# Replacements in a nanobody against a DUF4926 protein

The target was a bacterial DUF4926 domain-containing protein.

Target sequence: MTTNTIKLLDVVTLTTDLPEYNLSRGQVGTVVEVLGNGKAFEVEFSDRSGRTYESVGLTPNQIMVLHFEPIISEISPVMV

Starting nanobody (VHH), numbered sequentially along the chain: ELQLVESGGGLVQAGGSLTVSCAASGFTLENTFAGWSRQAPGKERELVAYITGLGKTNYEDTVKGRFTISRDNAKNTLYLQMNSLKPEDTAMYYCARLDYDYYPKLYWGQGTQVTVSG

Structure prediction before any mutation:
């Protein structure tokens, strides 16, 4: 299995629906805790004002890390 | 509109204590991810303490037991109580909050300087 090194504060999206939490594939969250030595992650799902409306422990298979900024070597994104 | 304003920094002797504060305006800290980062000269900024949206506190290993993060929702203010300060704690301390406009990203204030003399 290739290593997808998911880490604290990674922005992730659901790769599957979680109807028990009223969450759908494509919803975006942030990793707030690494569990089980990287076997699971607590992910907080927040509204546009930053308020958390759900927090779920998820496995790597249920999430995918998102990259908004271009991947250009050692580039420092503008902080806004 | 959106502001994080840090205060309470200063010069303190090793072994001493200091509390830094972060007043937020234009948004509510309650139920949000917020924390404190620090940056020493010539070093990268590092997250030292944070509170999750559900209120769980977390600390970087080198400050555990010495630093305490808290949030006062009525005053919309984040605090970092720093005890047993060491010279290596000398840094600019930044209040940080996840901003979710367009995508999740950390937003910082301008910082408050903490200097620990031996």
């Amino acid at each position: 299995m290739t290593t997808n090194t998911i880490k604290l504060l990674d922005v992730v999206t659901l790769t599957t629906d979680l109807p028990e939490y009223n969450l759908s594939r494509g919803q975006v969250g942030t990793v707030v805790e690494v569990l089980g030595n990287g076997k699971a992650f607590e992910v907080e799902f927040s509204d546009r004002s930053g308020r958390t409306y759900e927090s779920v422990g998820l496995t790597p298979n249920q999430i995918m890390v998102l990259h908004f900024e271009p991947i250009i070597s050692e580039i420092s994104p503008v902080m806004v | 509109e959106l502001q994080l304003v840090e205060s309470g920094g200063g010069l303190v002797q090793a072994g001493g204590s200091l509390t830094v504060s972060c007043a937020a305006s234009g948004f509510t800290l309650e139920n949000t991810f917020a924390g404190w980062s620090r940056q020493a000269p010539g070093k990268e900024r590092e997250l030292v303490a944070y509170i999750t949206g559900l209120g769980k506190t977390n600390y970087e290993d080198t400050v555990k037991g010495r630093f305490t993060i808290s949030r006062d929702n009525a005053k919309n203010t984040l605090y970092l109580q720093m005890n047993s300060l060491k010279p290596e704690d000398t840094a600019m301390y930044y209040c940080a909050r996840l901003d979710y406009d367009y995508y999740p990203k950390l937003y910082w204030g301008q910082g408050t300087q903490v200097t620990v003399s031996g």

All structures and effects on binding described here were predicted by computation, and none was measured.

## Round 1: L98R

With L98R in CDR3, predicted affinity stayed about the same as in the starting design. Binder L98 had rested against target T30. The arginine hydrogen-bonded to that threonine and to the backbone of target L9, and also touched target V11. Other packing shifted, with binder F33 losing target V32. The extra hydrogen bonds brought no clear benefit, perhaps because drawing a charged group out of water has a cost. The starting design remained the current lead.

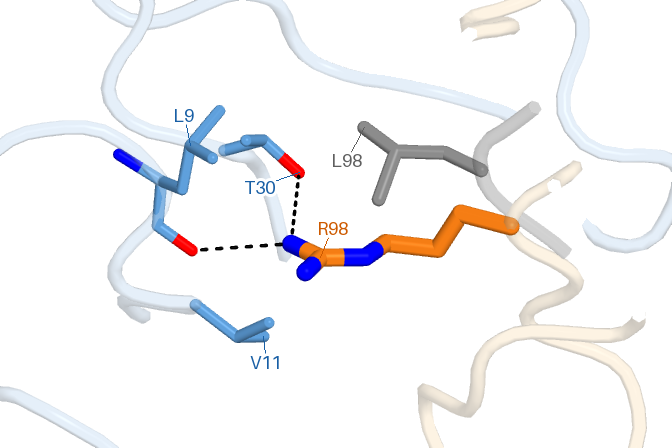
L98R with target L9, V11 and T30, showing the old side chain in gray, the new one in orange and target residues in blue. In every panel, a dashed line is a polar contact in that particular model; the text counts only contacts that most of the models share.

## Round 2: T32Q/R97L

The T32Q/R97L variant was predicted to bind more weakly than the current lead and was dropped. Binder T32, in CDR1, had lain against target G50 and R51, while R97, in CDR3, had hydrogen-bonded to the backbone of S49 in the same target loop. A leucine side chain cannot make that bond, but the variant could not be placed reliably, and neither replacement could be singled out.

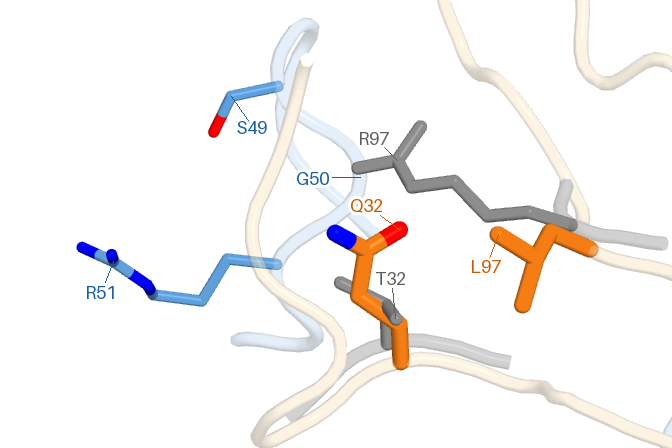
T32Q/R97L with target S49, G50 and R51.

## Round 3: E30D/N31G

Predicted affinity hardly moved with E30D/N31G in CDR1, and the pair was not kept. Binder position 30 only grazed target R51 with either acidic side chain. Binder N31 had hydrogen-bonded to target T52 backbone to backbone, an interaction that needs no side chain, and glycine preserved it.

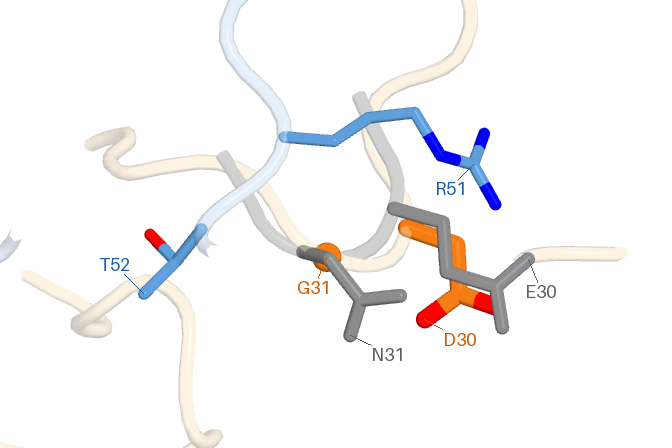
E30D/N31G beside target R51 and T52.

## Round 4: T32S/G53Q

Predicted affinity fell with T32S/G53Q, so the current lead stood. Binder T32 had contacted target G50 and R51, and the backbone of G53, in CDR2, had hydrogen-bonded to target E44. Serine lacks threonine's methyl group, and glutamine adds bulk where the backbone approached the target. Either could have mattered, but there was no trustworthy model of the complex to distinguish them.

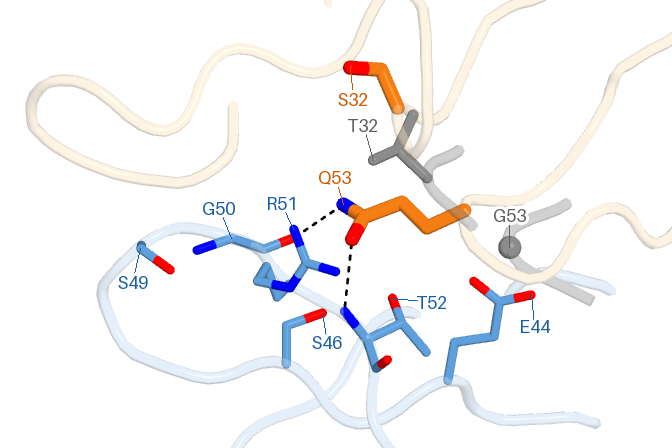
T32S/G53Q with target E44, S46 and S49 through T52.

## Round 5: E30L/R97S

E30L/R97S was expected to be a weaker binder and was set aside. Binder E30 had been only marginally in contact with target R51, whereas R97 had bonded to the backbone of target S49. Serine is probably too short to span that gap, although this remained a guess because the variant's position on the target was uncertain.

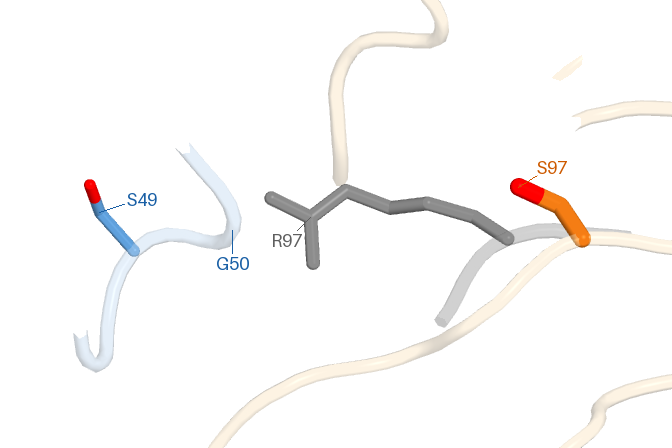
R97S with target S49 and G50.

## Round 6: D101Y/Y103I

The CDR3 pair D101Y/Y103I left predicted affinity about level and was not adopted. Binder D101's salt bridge with target R48 gave way to a glancing tyrosine contact. At binder position 103, isoleucine still leaned on target F68 but lost the hydrogen bond to target E69. Both polar interactions therefore looked dispensable, at least in this combination.

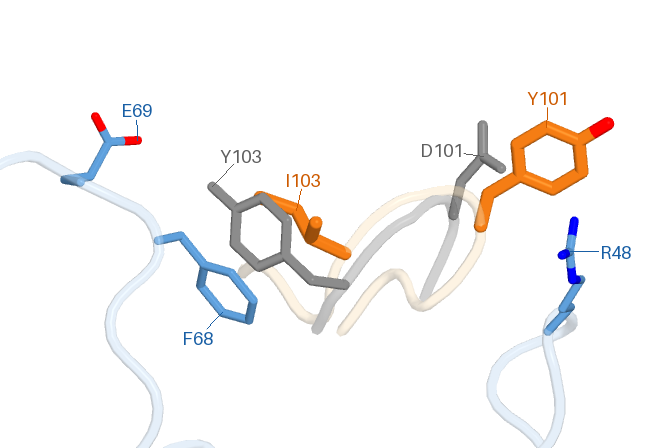
D101Y/Y103I near target R48, F68 and E69.

## Round 7: F33L/N58K

F33L/N58K was predicted to bind more tightly and became the current lead. In CDR1, F33 had covered target L9 and V32, and the smaller leucine settled against target T30. In CDR2, N58 had made no lasting contact, while the longer, positively charged lysine formed a salt bridge with target E33. Binder Y100 also gained contact with target V28, and binder Y103 lost its bond to target E69. A better fit against the target's strand, the new charge pair, or both could have produced the gain.

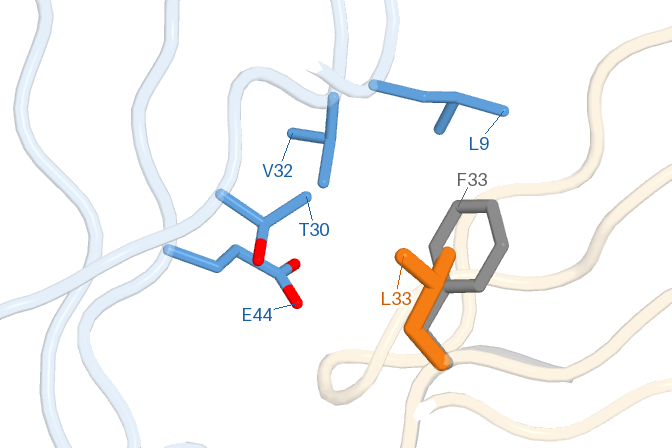
F33L among target L9, T30, V32 and E44.

## Round 8: N31G/L54F

N31G/L54F was predicted to bind about as tightly as the current lead, which was retained. Glycine again preserved the backbone bond to target T52. In CDR2, phenylalanine kept L54's backbone hydrogen bond to target E44 and its contact with target T52, and extended across target Y53, E54 and S55. Covering more surface gave no evident advantage.

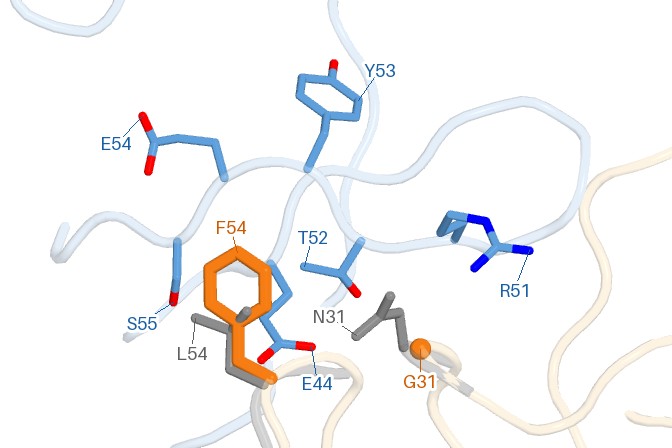
N31G/L54F with target E44 and R51 through S55.

## Round 9: Y50N/R97G

Predicted affinity decreased sharply with Y50N/R97G, and the pair was discarded. Binder Y50, in CDR2, had both pressed against target L8 and hydrogen-bonded to the backbone of target V32. Asparagine has neither tyrosine's ring nor its reach, and glycine leaves nothing to replace binder R97's bond to target S49. No dependable complex emerged, but losing anchors in two loops at once would plausibly explain so large a fall.

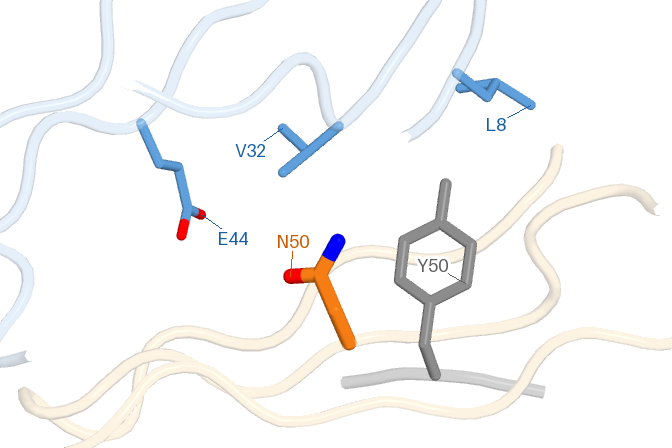
Y50N with target L8, V32 and E44.

## Round 10: E30Q/R97A

The nanobody carrying E30Q/R97A was predicted to bind more weakly and was not taken forward. Glutamine brushed target R51 just as glutamate had, while alanine lost the bond to the target S49 backbone. Nearby in CDR3, L98 and Y100 lost their interactions with target T30, and Y100 exchanged target V28 for D47. This suggested that R97 also helped position its own loop, though its replacement was not tested alone.

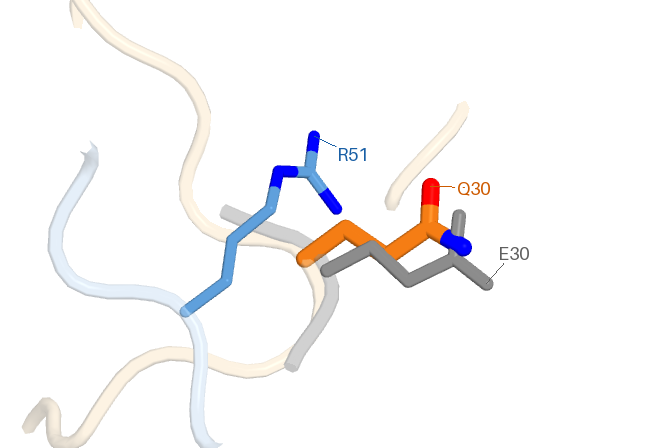
E30Q beside target R51.

## Round 11: N31G

On its own, N31G made no appreciable difference to predicted affinity and was not kept. The backbone bond from this CDR1 position to target T52 survived, and binder Y100 picked up a hydrogen bond to the backbone of target T30. The asparagine side chain appeared to contribute little, in agreement with rounds 3 and 8.

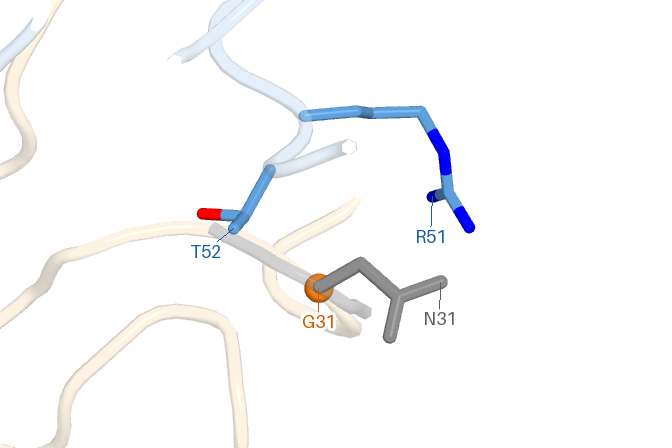
N31G with target R51 and T52.

## Round 12: T32V/L98R

Predicted affinity rose with T32V/L98R, and both replacements joined F33L/N58K in the current lead. Valine, similar to threonine in shape but nonpolar, kept the contacts with target G50 and R51. Arginine traded L98's packing against target T30 for a hydrogen bond to the target L9 backbone, and binder N31 gained a bond to target R51.

L98R alone had been neutral in round 1, but that was before F33L/N58K. The gain could thus have come from valine, from arginine in its new surroundings, or from the two together.

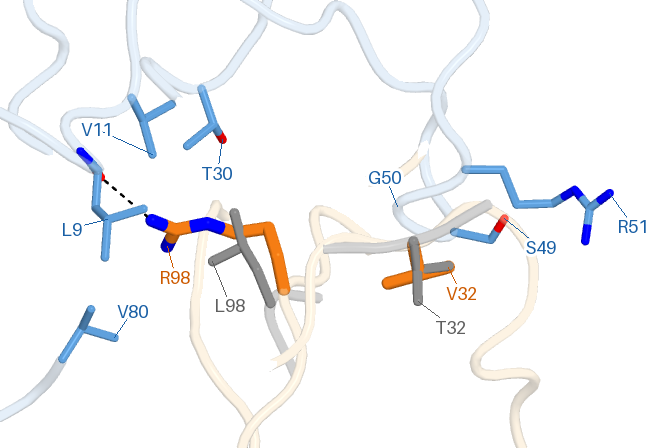
T32V/L98R with target residues including L9, T30, G50 and R51.

## Round 13: Y100K/D101S

With Y100K/D101S in CDR3, the design was expected to be a weaker binder, and the current lead was unchanged. Binder Y100 had nestled among target V28, S46, R48 and G50, with hydrogen bonds to target T30 and the R48 backbone. Lysine merely skimmed target D47 through G50. Serine lost D101's salt bridge and backbone bond with target R48. Since that salt bridge had seemed expendable in round 6, the missing aromatic ring was the likelier cause.

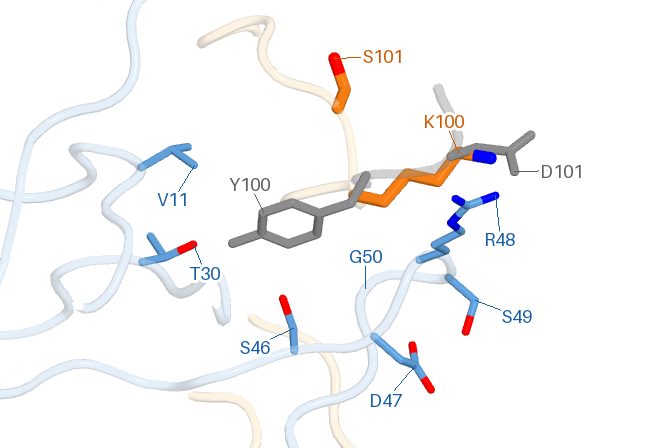
Y100K/D101S with target V11, T30 and S46 through G50.

## Round 14: L54H/R97L

Predicted affinity decreased with L54H/R97L, and neither replacement was retained. Histidine reproduced binder L54's backbone bond to target E44 and its contacts with target T52 and S55. Leucine at binder position 97 lost the hydrogen bond to target S49, although binder F27 now touched that serine. The contacts again pointed toward the loss of R97, without excluding a cost from histidine.

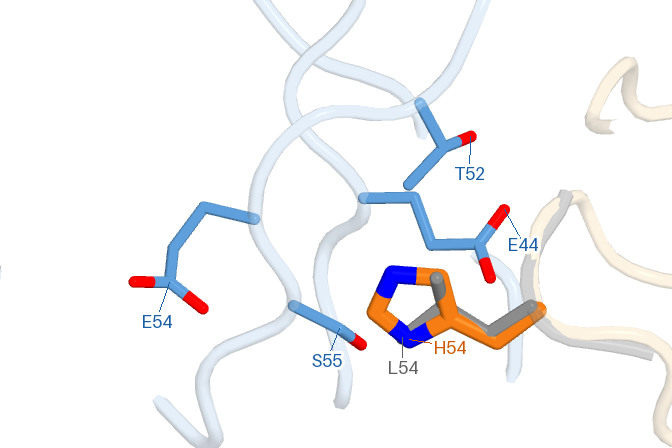
L54H with target E44, T52, E54 and S55.

## Round 15: G53A

The single CDR2 replacement G53A was predicted to make the nanobody bind far more weakly, and it was rejected. Alanine kept the backbone bond to target E44 and added contact with target T52. Around it, however, binder T52 lost its hydrogen bond to target E44, binder N31 lost its bond to target R51, and binder Y50 shifted from target L8 to L9. There was apparently too little room for even a methyl group without disturbing the neighbours, which also fitted the result with glutamine in round 4.

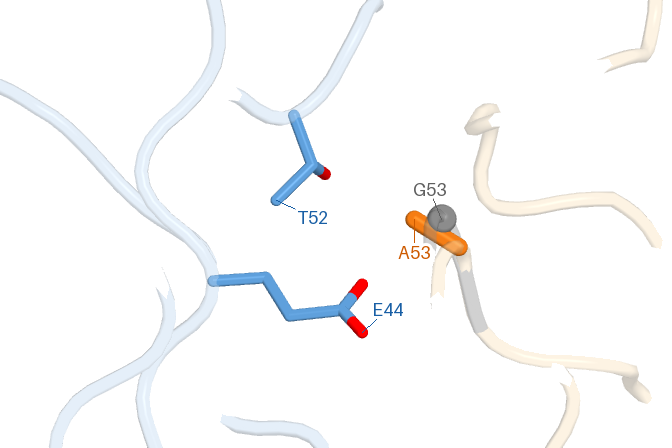
G53A beside target E44 and T52.

## Round 16: N31G/Y103G

N31G/Y103G was expected to bind about as well as the current lead and did not replace it. Binder G31 lost the hydrogen bond to target R51 but held the backbone bond to target T52. In CDR3, G103 gave up target F68, Y100 lost target S46 and G50, and P104 lost target V11. The contacts did not explain why these losses cost so little, but neither replaced side chain seemed essential.

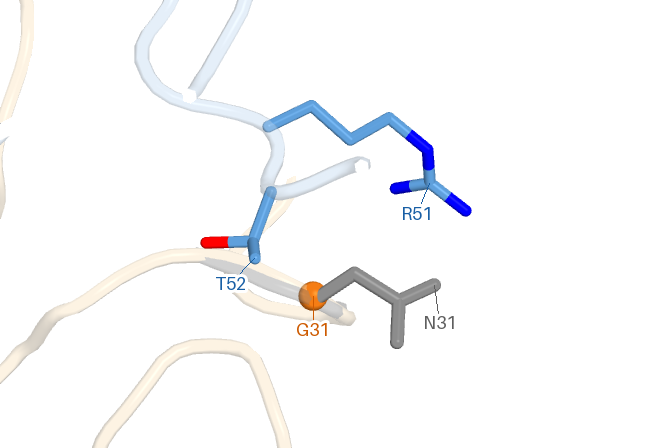
N31G next to target R51 and T52.

## Round 17: L33Y/D99S

Predicted affinity fell steeply with L33Y/D99S, so the pair was dropped. In the current lead, binder L33 lay against target T30 and V32, whereas tyrosine met target L9 instead. Binder D99, in CDR3, had only fleetingly met target R48, S49 and G50, and serine made no consistent contact. Binder D101 also lost its salt bridge with target R48. This round alone could not divide the loss between the two replacements.

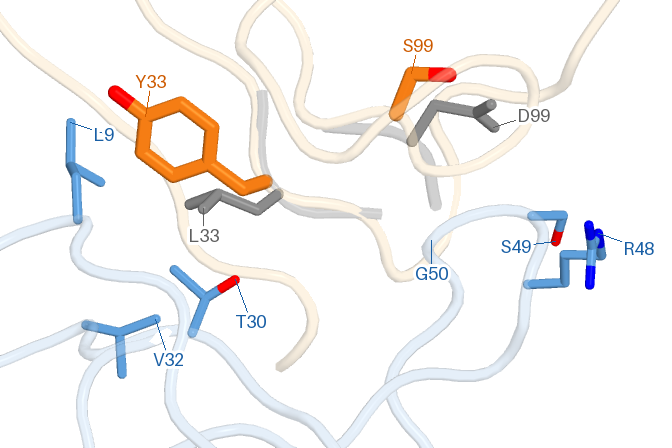
L33Y/D99S with target L9, T30, V32 and R48 through G50.

## Round 18: L33Y

L33Y alone was expected to be a much weaker binder, and leucine stayed. The tyrosine variant had no reliable placement to compare with leucine's fit against target T30 and V32, but it showed that D99S was not needed for a large loss. Phenylalanine had been accommodated here in the starting design, so the difficulty may have been tyrosine's added hydroxyl, or a ring fitting poorly alongside the replacements adopted since.

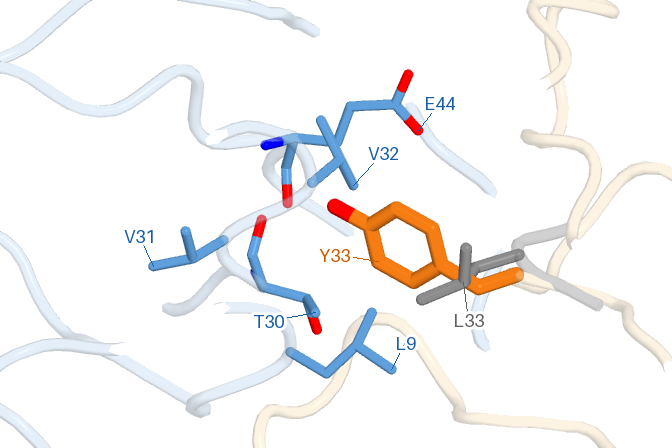
L33Y laid onto the earlier design's pose, with target L9, T30, V31, V32 and E44.

## Round 19: Y100F

Predicted affinity increased with Y100F in CDR3, and this variant became the current lead. Phenylalanine lost tyrosine's hydrogen bond to target T30 and its contact with target G50. It kept the packing against target V28, S46 and R48 and the backbone bond to R48, and newly reached target V11. A ring without a hydroxyl probably suited this valine-lined patch better. Target T30 still had a hydrogen-bond partner in binder R98.

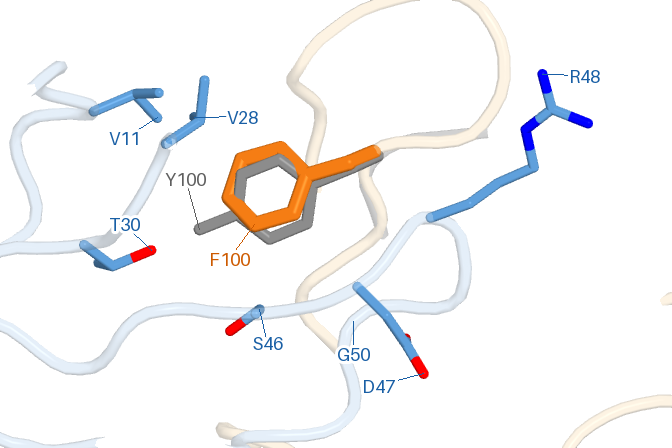
Y100F among target V11, V28, T30, S46, D47, R48 and G50.

## The final design

The best design overall carried T32V/F33L/N58K/L98R/Y100F. It was predicted to bind far more tightly than the starting nanobody, and its interface was modelled with moderate confidence.

Final sequence: ELQLVESGGGLVQAGGSLTVSCAASGFTLENVLAGWSRQAPGKERELVAYITGLGKTKYEDTVKGRFTISRDNAKNTLYLQMNSLKPEDTAMYYCARRDFDYYPKLYWGQGTQVTVSG

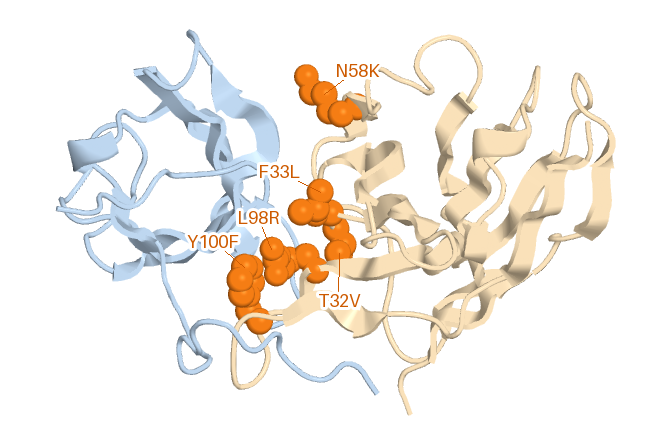
The whole final complex, with the target in pale blue, the binder in pale orange and side chains that differ from the start as orange spheres.

## What the target wanted from a binder

The predictions favored well-fitted nonpolar side chains against the target's strands: leucine at binder position 33 over target T30 and V32, and phenylalanine at 100 against target V11, V28 and S46. The favored combination also had valine at binder position 32 against the target's G50 and R51, lysine at 58 opposite target E33, and arginine at 98 bonding to target T30 and the L9 backbone. Only Y100F was shown to raise predicted affinity by itself, since the others arrived in pairs.

The predictions also favored keeping the original hydrogen-bond anchors. Binder Y50 and R97 reached the target backbone at V32 and S49 respectively, while binder T52 and the backbones of G53 and L54 held target E44. Binder positions 30, 31, 54, 101 and 103 were more forgiving, each accepting at least one replacement with little predicted effect.

The clearest things to avoid were a side chain at binder position 53, where even alanine was costly, and tyrosine at 33. Predicted affinity also fell in every variant that gave up R97, Y50 or the ring at 100, although each of those carried a second replacement.